# Designing a nanobody against a RelE/ParE family toxin

The target is a RelE/ParE family toxin from a type II toxin-antitoxin system of Parabacteroides johnsonii. Its site combines a strand near the N-terminus with two helical stretches.

Target sequence: MVEVNSIRWKDGALDDLTTIAQWYSNDDRPQVAEKIVAEILHSIDLLMTNPCMGRVDILLSDDTMRYRSFVAHPYYKIIYYTDDTNHVVHIMAIWDCRRDIASMKDLLSR

Starting nanobody: EVQLVESGGGLVQAGGSLRLSCVASGITLDRDILAWYRQPPGNERDWVATIFLGITKYADSVKGRFTVSRDNAKNTLYLQMNSLEPEDTATYYCWDQSNNIWGQGTLVTVSS

In silico complex, binder last:
């Protein structure tokens, strides 16, 4: 049985996507922004039917919150968690994979 | 209360054009990830187009014929549909993916 999940974007995650799009456009590469944003949104669409396809990120997770991550682009991953009771995938951040993991933990804990 | 309300659907002959509108109330759309989907009779809901900031993407079946746009001052998402084909017959839905809010749908029927 295939269940379809709702998607909910945390404001911070939408800000992350906005920042990514604007960075490449401001760097005179709007086609790169378009491609990267499309790849990220495609991965979000896949999460609607496959919420567990991202691996559990043990460095970000604790007893109270189980974060998953899915690499949507060589430079960017989606940080999310699933509410299996209500069938909702909460998009928490779009993270630059080249950044330090400690910085990502700080972003999620704010 | 938050709502998305589609309008502009109707009956049109093949080769014709329609412009769909999706007006939001209770939220602002200006930074949101917005999409159009359609559900042909007896079929699953299919993705049509997405807009985020100035970035647009289209399903292959509608590229070159459909244009998604928005007017932030009117808090409205648009879908301009040109060169309509009978296969475009469907109920069209707007979706605010950022907030997971769907409109009620507007029926488009394209006759041959």
């Amino acid at each position: 049985m295939v269940e379809v999940n709702s998607i909910r974007w945390k404001d911070g995650a939408l800000d992350d996507l906005t920042t990514i799009a604007q960075w490449y456009s401001n760097d005179d590469r709007p086609q790169v922004a378009e491609k990267i944003v499309a790849e990220i949104l495609h991965s979000i669409d896949l999460l609607m039917t496959n919420p567990c396809m991202g691996r559990v990120d043990i460095l970000l997770s604790d007893d109270t919150m189980r974060y998953r991550s899915f690499v949507a682009h060589p430079y960017y991953k989606i940080i999310y968690y699933t509410d299996d009771t209500n069938h909702v995938v909460h998009i928490m951040a779009i993270w630059d994979c080249r950044r330090d993991i400690a910085s990502m933990k700080d972003l999620l804990s704010r | 209360e938050v709502q998305l309300v589609e309008s502009g659907g109707g009956l049109v002959q093949a080769g014709g054009s329609l412009r769909l509108s999706c007006v939001a109330s209770g939220i602002t759309l200006d930074r949101d990830i917005l999409a159009w989907y359609r559900q042909p009779p007896g079929n699953e809901r299919d993705w049509v187009a997405t807009i985020f900031l100035g970035i647009t993407k289209y399903a292959d079946s509608v590229k070159g014929r459909f244009t998604v746009s928005r007017d932030n001052a009117k808090n409205t998402l648009y879908l301009q549909m040109n060169s309509l084909e009978p296969e475009d017959t469907a109920t069209y839905y707007c979706w605010d993916q950022s907030n997971n809010i769907w409109g009620q749908g507007t029926l488009v029927t394209v006759s041959s």

Numbering runs sequentially along each chain, without an antibody scheme. All structures and binding effects here are predicted, not measured. Every replacement is in the nanobody, and each mutant is built from and compared with the incumbent, the best design so far.

## Mutant 1

Problem: What do F52Y and T56I in CDR2 do alongside S98N in CDR3?

Solution: The predicted effect is strongly negative. In the incumbent, F52 rests against target L14, L17 and T18, S98 forms a backbone hydrogen bond with target W9, and T56 has no steady partner. The mutant cannot be placed reliably. Tyrosine's hydroxyl may suit the largely nonpolar patch poorly.

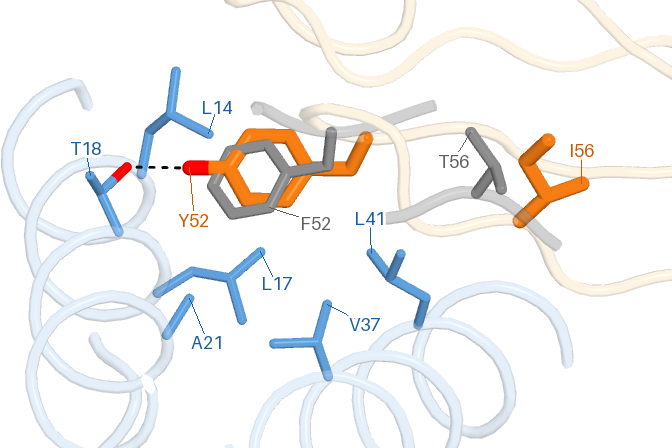
F52Y and T56I near target L14, L17 and T18, with old side chains gray, new ones orange and target residues blue. Each close-up shows one of several predicted models, with close polar atoms joined by dashes; the discussion ignores those that don't recur across predictions.

## Mutant 2

Problem: How does the design fare with T28S in CDR1, K57L in CDR2 and N99R in CDR3?

Solution: The predicted effect is strongly positive, making this the incumbent. Leucine keeps lysine's contact with target A38, perhaps suiting that methyl group better. Position 28 stays unengaged, position 99 stops grazing target R8, and S98 loses its backbone bond. These contacts do not account for the gain, and no replacement earns sole credit.

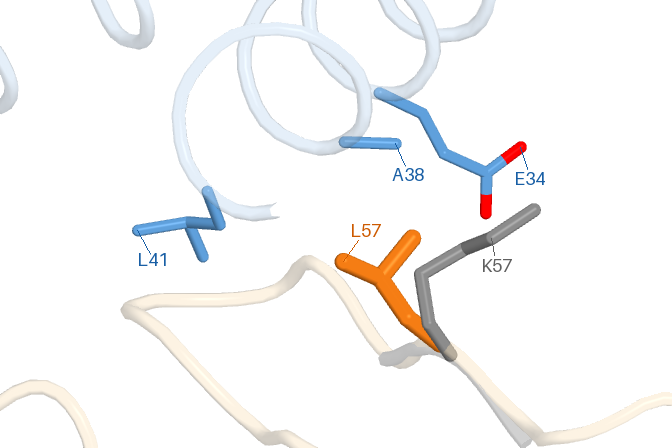
K57L beside target E34, A38 and L41.

## Mutant 3

Problem: What follows from R31G in CDR1 and L53T in CDR2?

Solution: The predicted effect is neutral, so the incumbent stays. R31 only brushes target L14 and D15, and glycine still brushes L14. Threonine exchanges leucine's packing against target T18 for a faint touch on A21. Both positions seem tolerant of smaller residues.

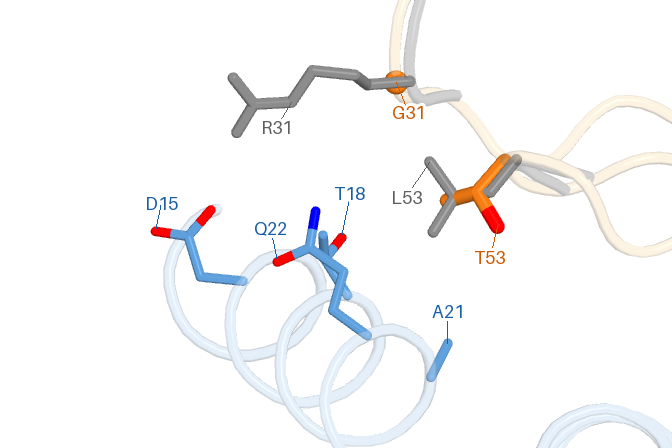
L53T and R31G near target D15, T18 and A21.

## Mutant 4

Problem: What if I33S in CDR1 accompanies F52Y and L53T?

Solution: This combination has a strongly negative predicted effect, with no dependable pose. The incumbent's I33 nestles among target W9, L14, L17 and L41, a hydrophobic cluster that small, polar serine would fill poorly. L53T is tolerated in mutant 3, so suspicion falls on positions 33 and 52.

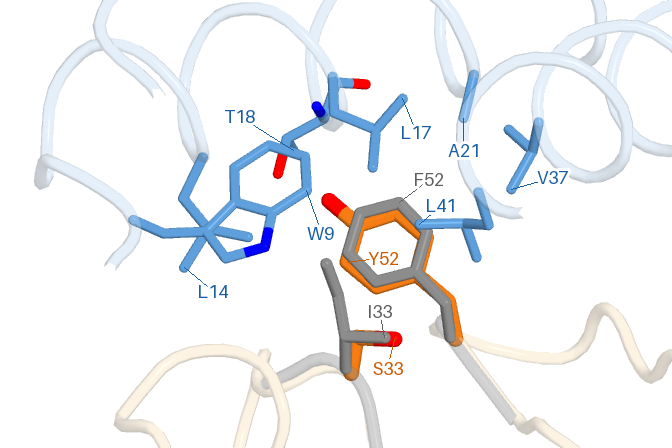
F52Y and I33S, overlaid on the earlier pose, near target W9, L14, L17 and L41.

## Mutant 5

Problem: How do R99K and N100F, both in CDR3, affect the design?

Solution: The predicted effect is negligible, and neither is kept. Lysine grazes target R8, where arginine has no steady contact. Phenylalanine extends asparagine's packing on target I7 to N5, S6 and M48. Touching more residues need not improve a design.

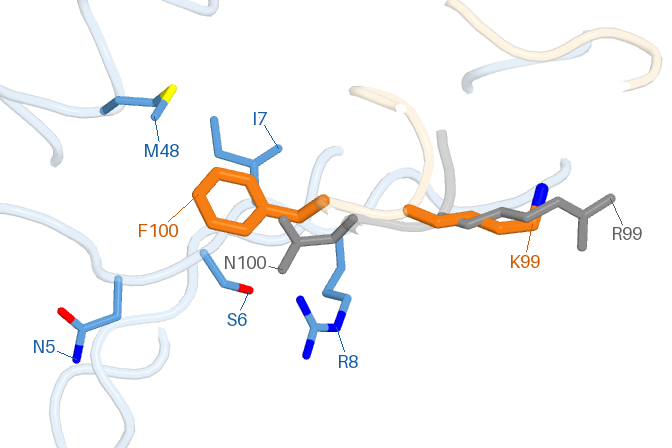
N100F and R99K beside target N5, S6, I7, R8 and M48.

## Mutant 6

Problem: What comes of I33W and L57K together with Q97F in CDR3?

Solution: A large negative effect is predicted, and the placement becomes uncertain. Tryptophan may be too bulky for I33's niche, while phenylalanine lacks the polar side chain of Q97, which hydrogen-bonds to target W9. Lysine also returns a charge beside target A38.

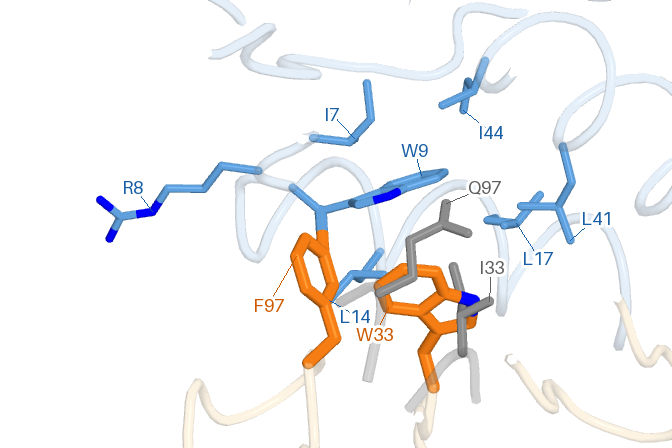
I33W and Q97F near target W9, L14, L17 and L41.

## Mutant 7

Problem: What happens with G54D in CDR2 and R99K?

Solution: The predicted effect is positive, and both pass into a new incumbent. Position 54 has no steady target contact before or after, and K99 only skims target R8. Elsewhere, S98 regains its backbone bond to target W9, and N100 hydrogen-bonds to target S6. An indirectly improved fit along the strand is a plausible explanation.

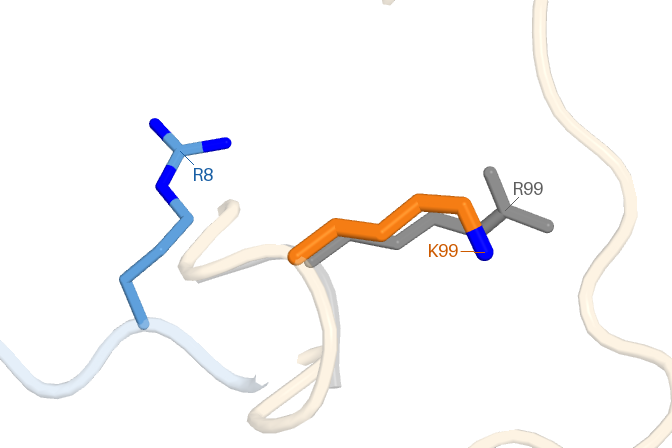
R99K beside target R8.

## Mutant 8

Problem: How do the CDR2 replacements D54V and L57N perform?

Solution: Their predicted effect is strongly negative. L57 lies against target E34 and A38, which polar asparagine scarcely reaches. Lost nonpolar packing is a likely cost, although D54V could contribute despite neither residue steadily contacting the target.

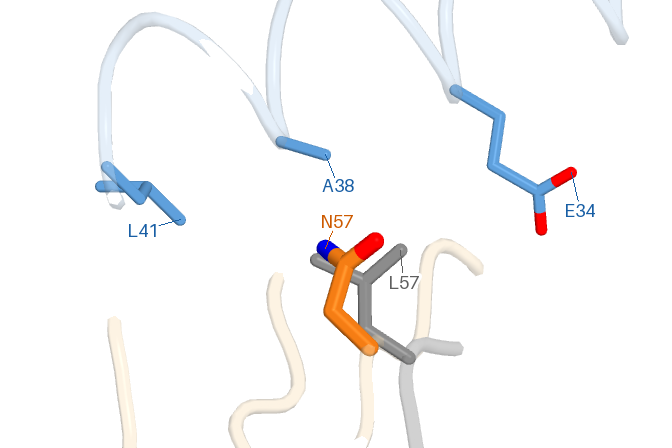
L57N beside target E34, A38 and L41.

## Mutant 9

Problem: What results from D32R in CDR1, T56R and K99L?

Solution: Here the predicted effect is negative. Position 32 loses its light touch on target L14, position 56 still skims target E34, and L99 grazes target I7 and R8. The cost may lie elsewhere: W95 in CDR3 leaves target M48, and Q97 and N100 lose their hydrogen bonds, although S98 and N100 gain some packing.

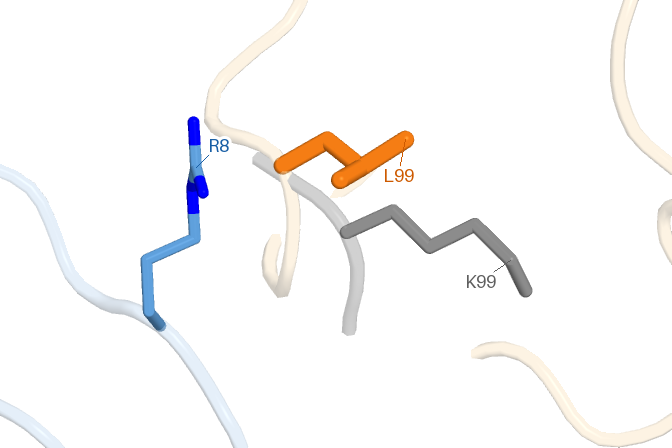
K99L beside target R8.

## Mutant 10

Problem: What do I33L and S98T do together?

Solution: The prediction is a strongly negative effect. Leucine retains target W9 and L41 but misses L14 and L17, suggesting that shape matters as well as hydrophobicity. T98 meets target L14 in place of serine's backbone bond to W9. Q97 and N100 also lose their hydrogen bonds, and N100 leaves target I7.

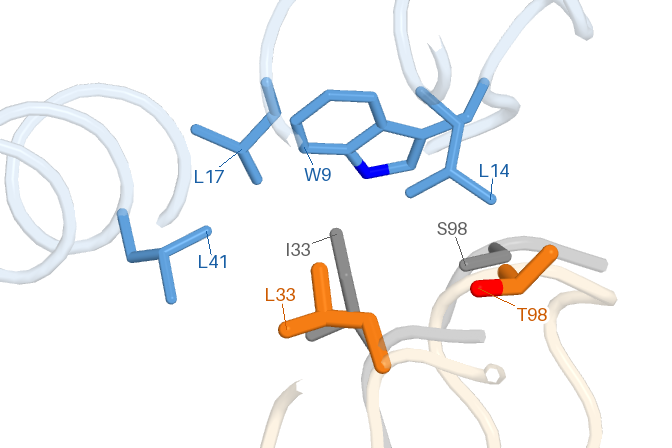
I33L and S98T among target W9, L14, L17 and L41.

## Mutant 11

Problem: How does D32N fare with F52L and I55W in CDR2?

Solution: The predicted effect is heavily negative, and no trustworthy pose emerges. D32 is peripheral, but F52 spans target L14, L17, T18 and V37, and I55 fits against target A33, E34 and V37. Leucine may underfill one space while tryptophan crowds the other.

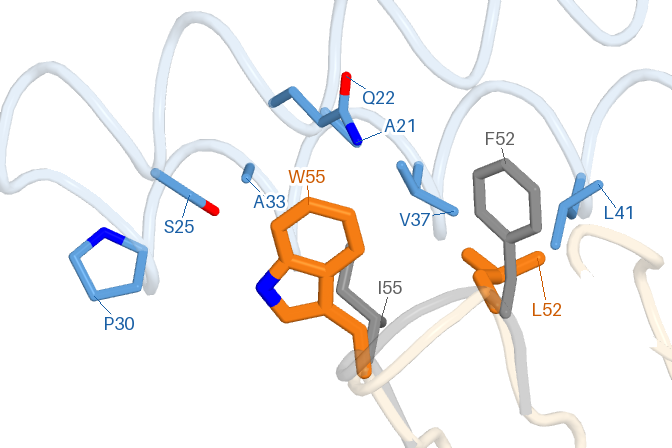
F52L and I55W, overlaid on the earlier pose, near target A21, A33 and V37.

## Mutant 12

Problem: What is the effect of F52L, L57D and S98D?

Solution: It is predicted to be strongly negative, with the pose unresolved. F52's broad ring is removed, aspartate at 57 may repel target E34, and another charge arrives where S98 pairs with target W9. Their shares cannot be separated.

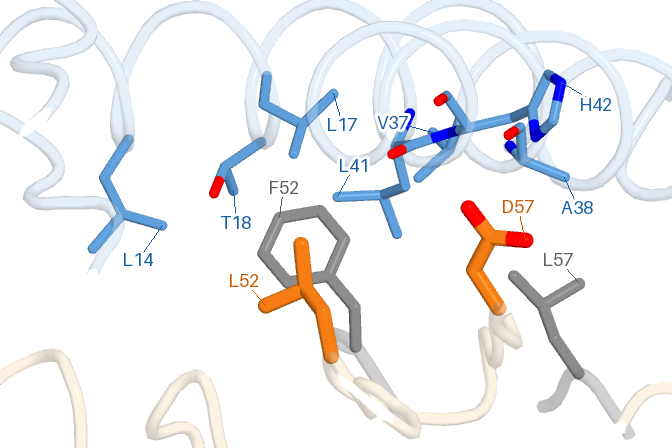
F52L and L57D near target L14, L17, V37 and A38.

## Mutant 13

Problem: What happens when T50I in CDR2 joins K99L?

Solution: The pair has a strongly negative predicted effect. Isoleucine turns a faint touch on target L41 into packing, and position 99 moves from target R8 to S6, but the whole pose shifts. I33, L53 and I55 lose target L17, T18 and E34, respectively. New contacts, including a salt bridge from R31 to target D11, apparently do not compensate.

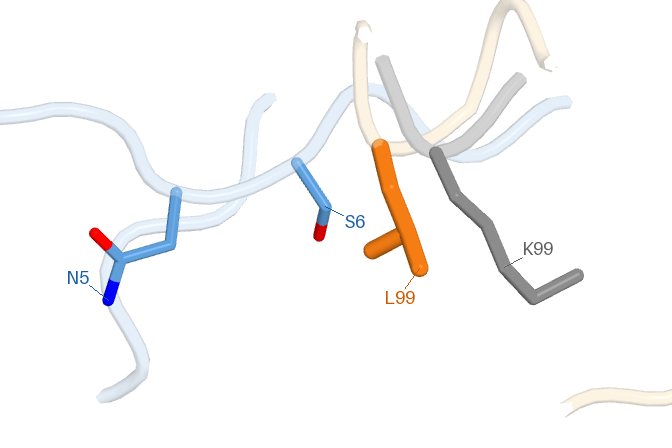
K99L near target N5 and S6, with the old binder overlaid on the new pose.

## Mutant 14

Problem: How does the design respond to I33R, F52N and S98A?

Solution: Again the predicted effect is strongly negative, without a reliable placement. Charged arginine and polar asparagine replace the two side chains covering target L14 and L17, probably a poor match. Alanine could in principle keep S98's backbone bond.

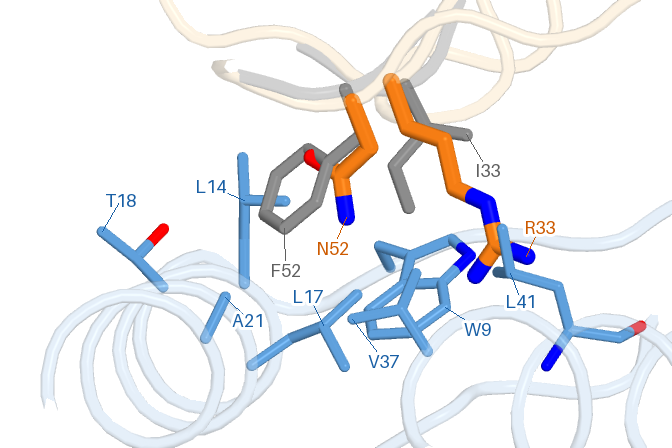
I33R and F52N, overlaid on the earlier pose, near target W9, L14, L17 and L41.

## Mutant 15

Problem: What do K99Y and N100D bring to CDR3?

Solution: Little net effect is predicted, and the incumbent remains. Tyrosine hydrogen-bonds to target D11, where lysine only grazes target R8. Aspartate keeps the bond to target S6 and packs there instead of on I7. S98 gains target L14 while F52 loses it, W95 leaves target M48, and Q97 loses its bond. Gains and losses seem to cancel.

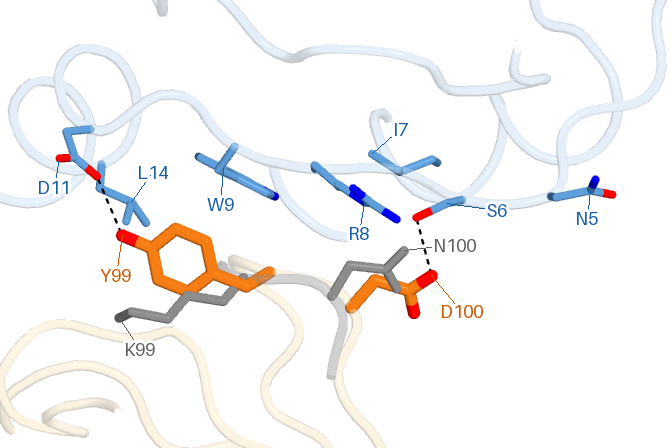
N100D and K99Y near target S6, I7, R8 and D11.

## Mutant 16

Problem: What follows from R31Y and I33T in CDR1?

Solution: A strongly negative effect is predicted, with no credible pose. Tyrosine cannot reproduce R31's salt bridge to target D15, and threonine brings a hydroxyl into I33's hydrophobic niche. Since R31G is tolerated in mutant 3, I33T is the likelier cause, though it is not tested alone.

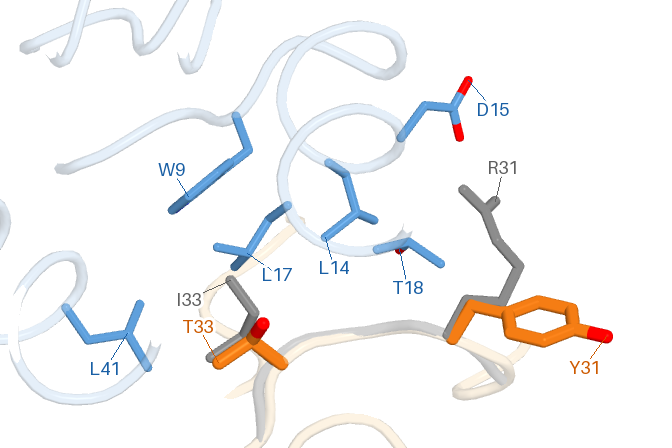
I33T and R31Y, overlaid on the earlier pose, near target W9, L14, D15 and L41.

## What this target wants

Mutant 7 is the best design overall, carrying T28S, G54D, K57L and N99K. Its modelled interface is confident, and its predicted gain over the start is large.

Final nanobody: EVQLVESGGGLVQAGGSLRLSCVASGISLDRDILAWYRQPPGNERDWVATIFLDITLYADSVKGRFTVSRDNAKNTLYLQMNSLEPEDTATYYCWDQSKNIWGQGTLVTVSS

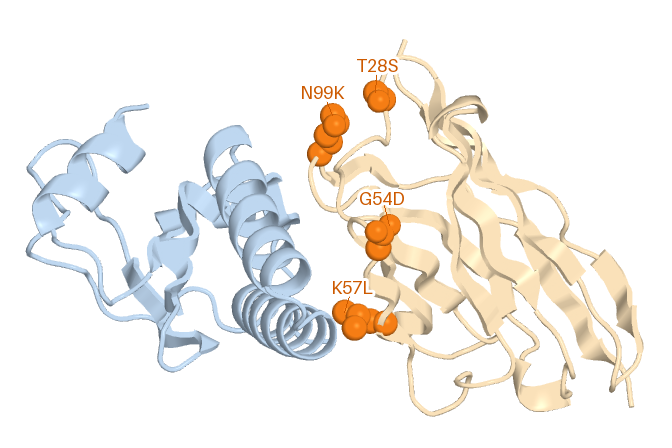
The final complex, target pale blue and binder pale orange, with side chains that differ from the start as orange spheres.

The predictions favor a closely fitted hydrophobic center: binder I33 against target W9, L14, L17 and L41, with the ring of binder F52 alongside. Every mutant altering either fares far worse, though always with other replacements. Nonpolar binder I55 and L57 cover the helix from target A33 to A38, and binder W95 covers target M48.

Along the strand, the predictions favor small, polar binder residues that preserve hydrogen bonds, from Q97 and the S98 backbone to target W9 and from N100 to target S6. Binder positions 31, 53, 99 and 100 allow some variety. They disfavor changing the size, shape or polarity of the central pair, putting polar residues at 57, and gaining local packing at the price of a shifted pose.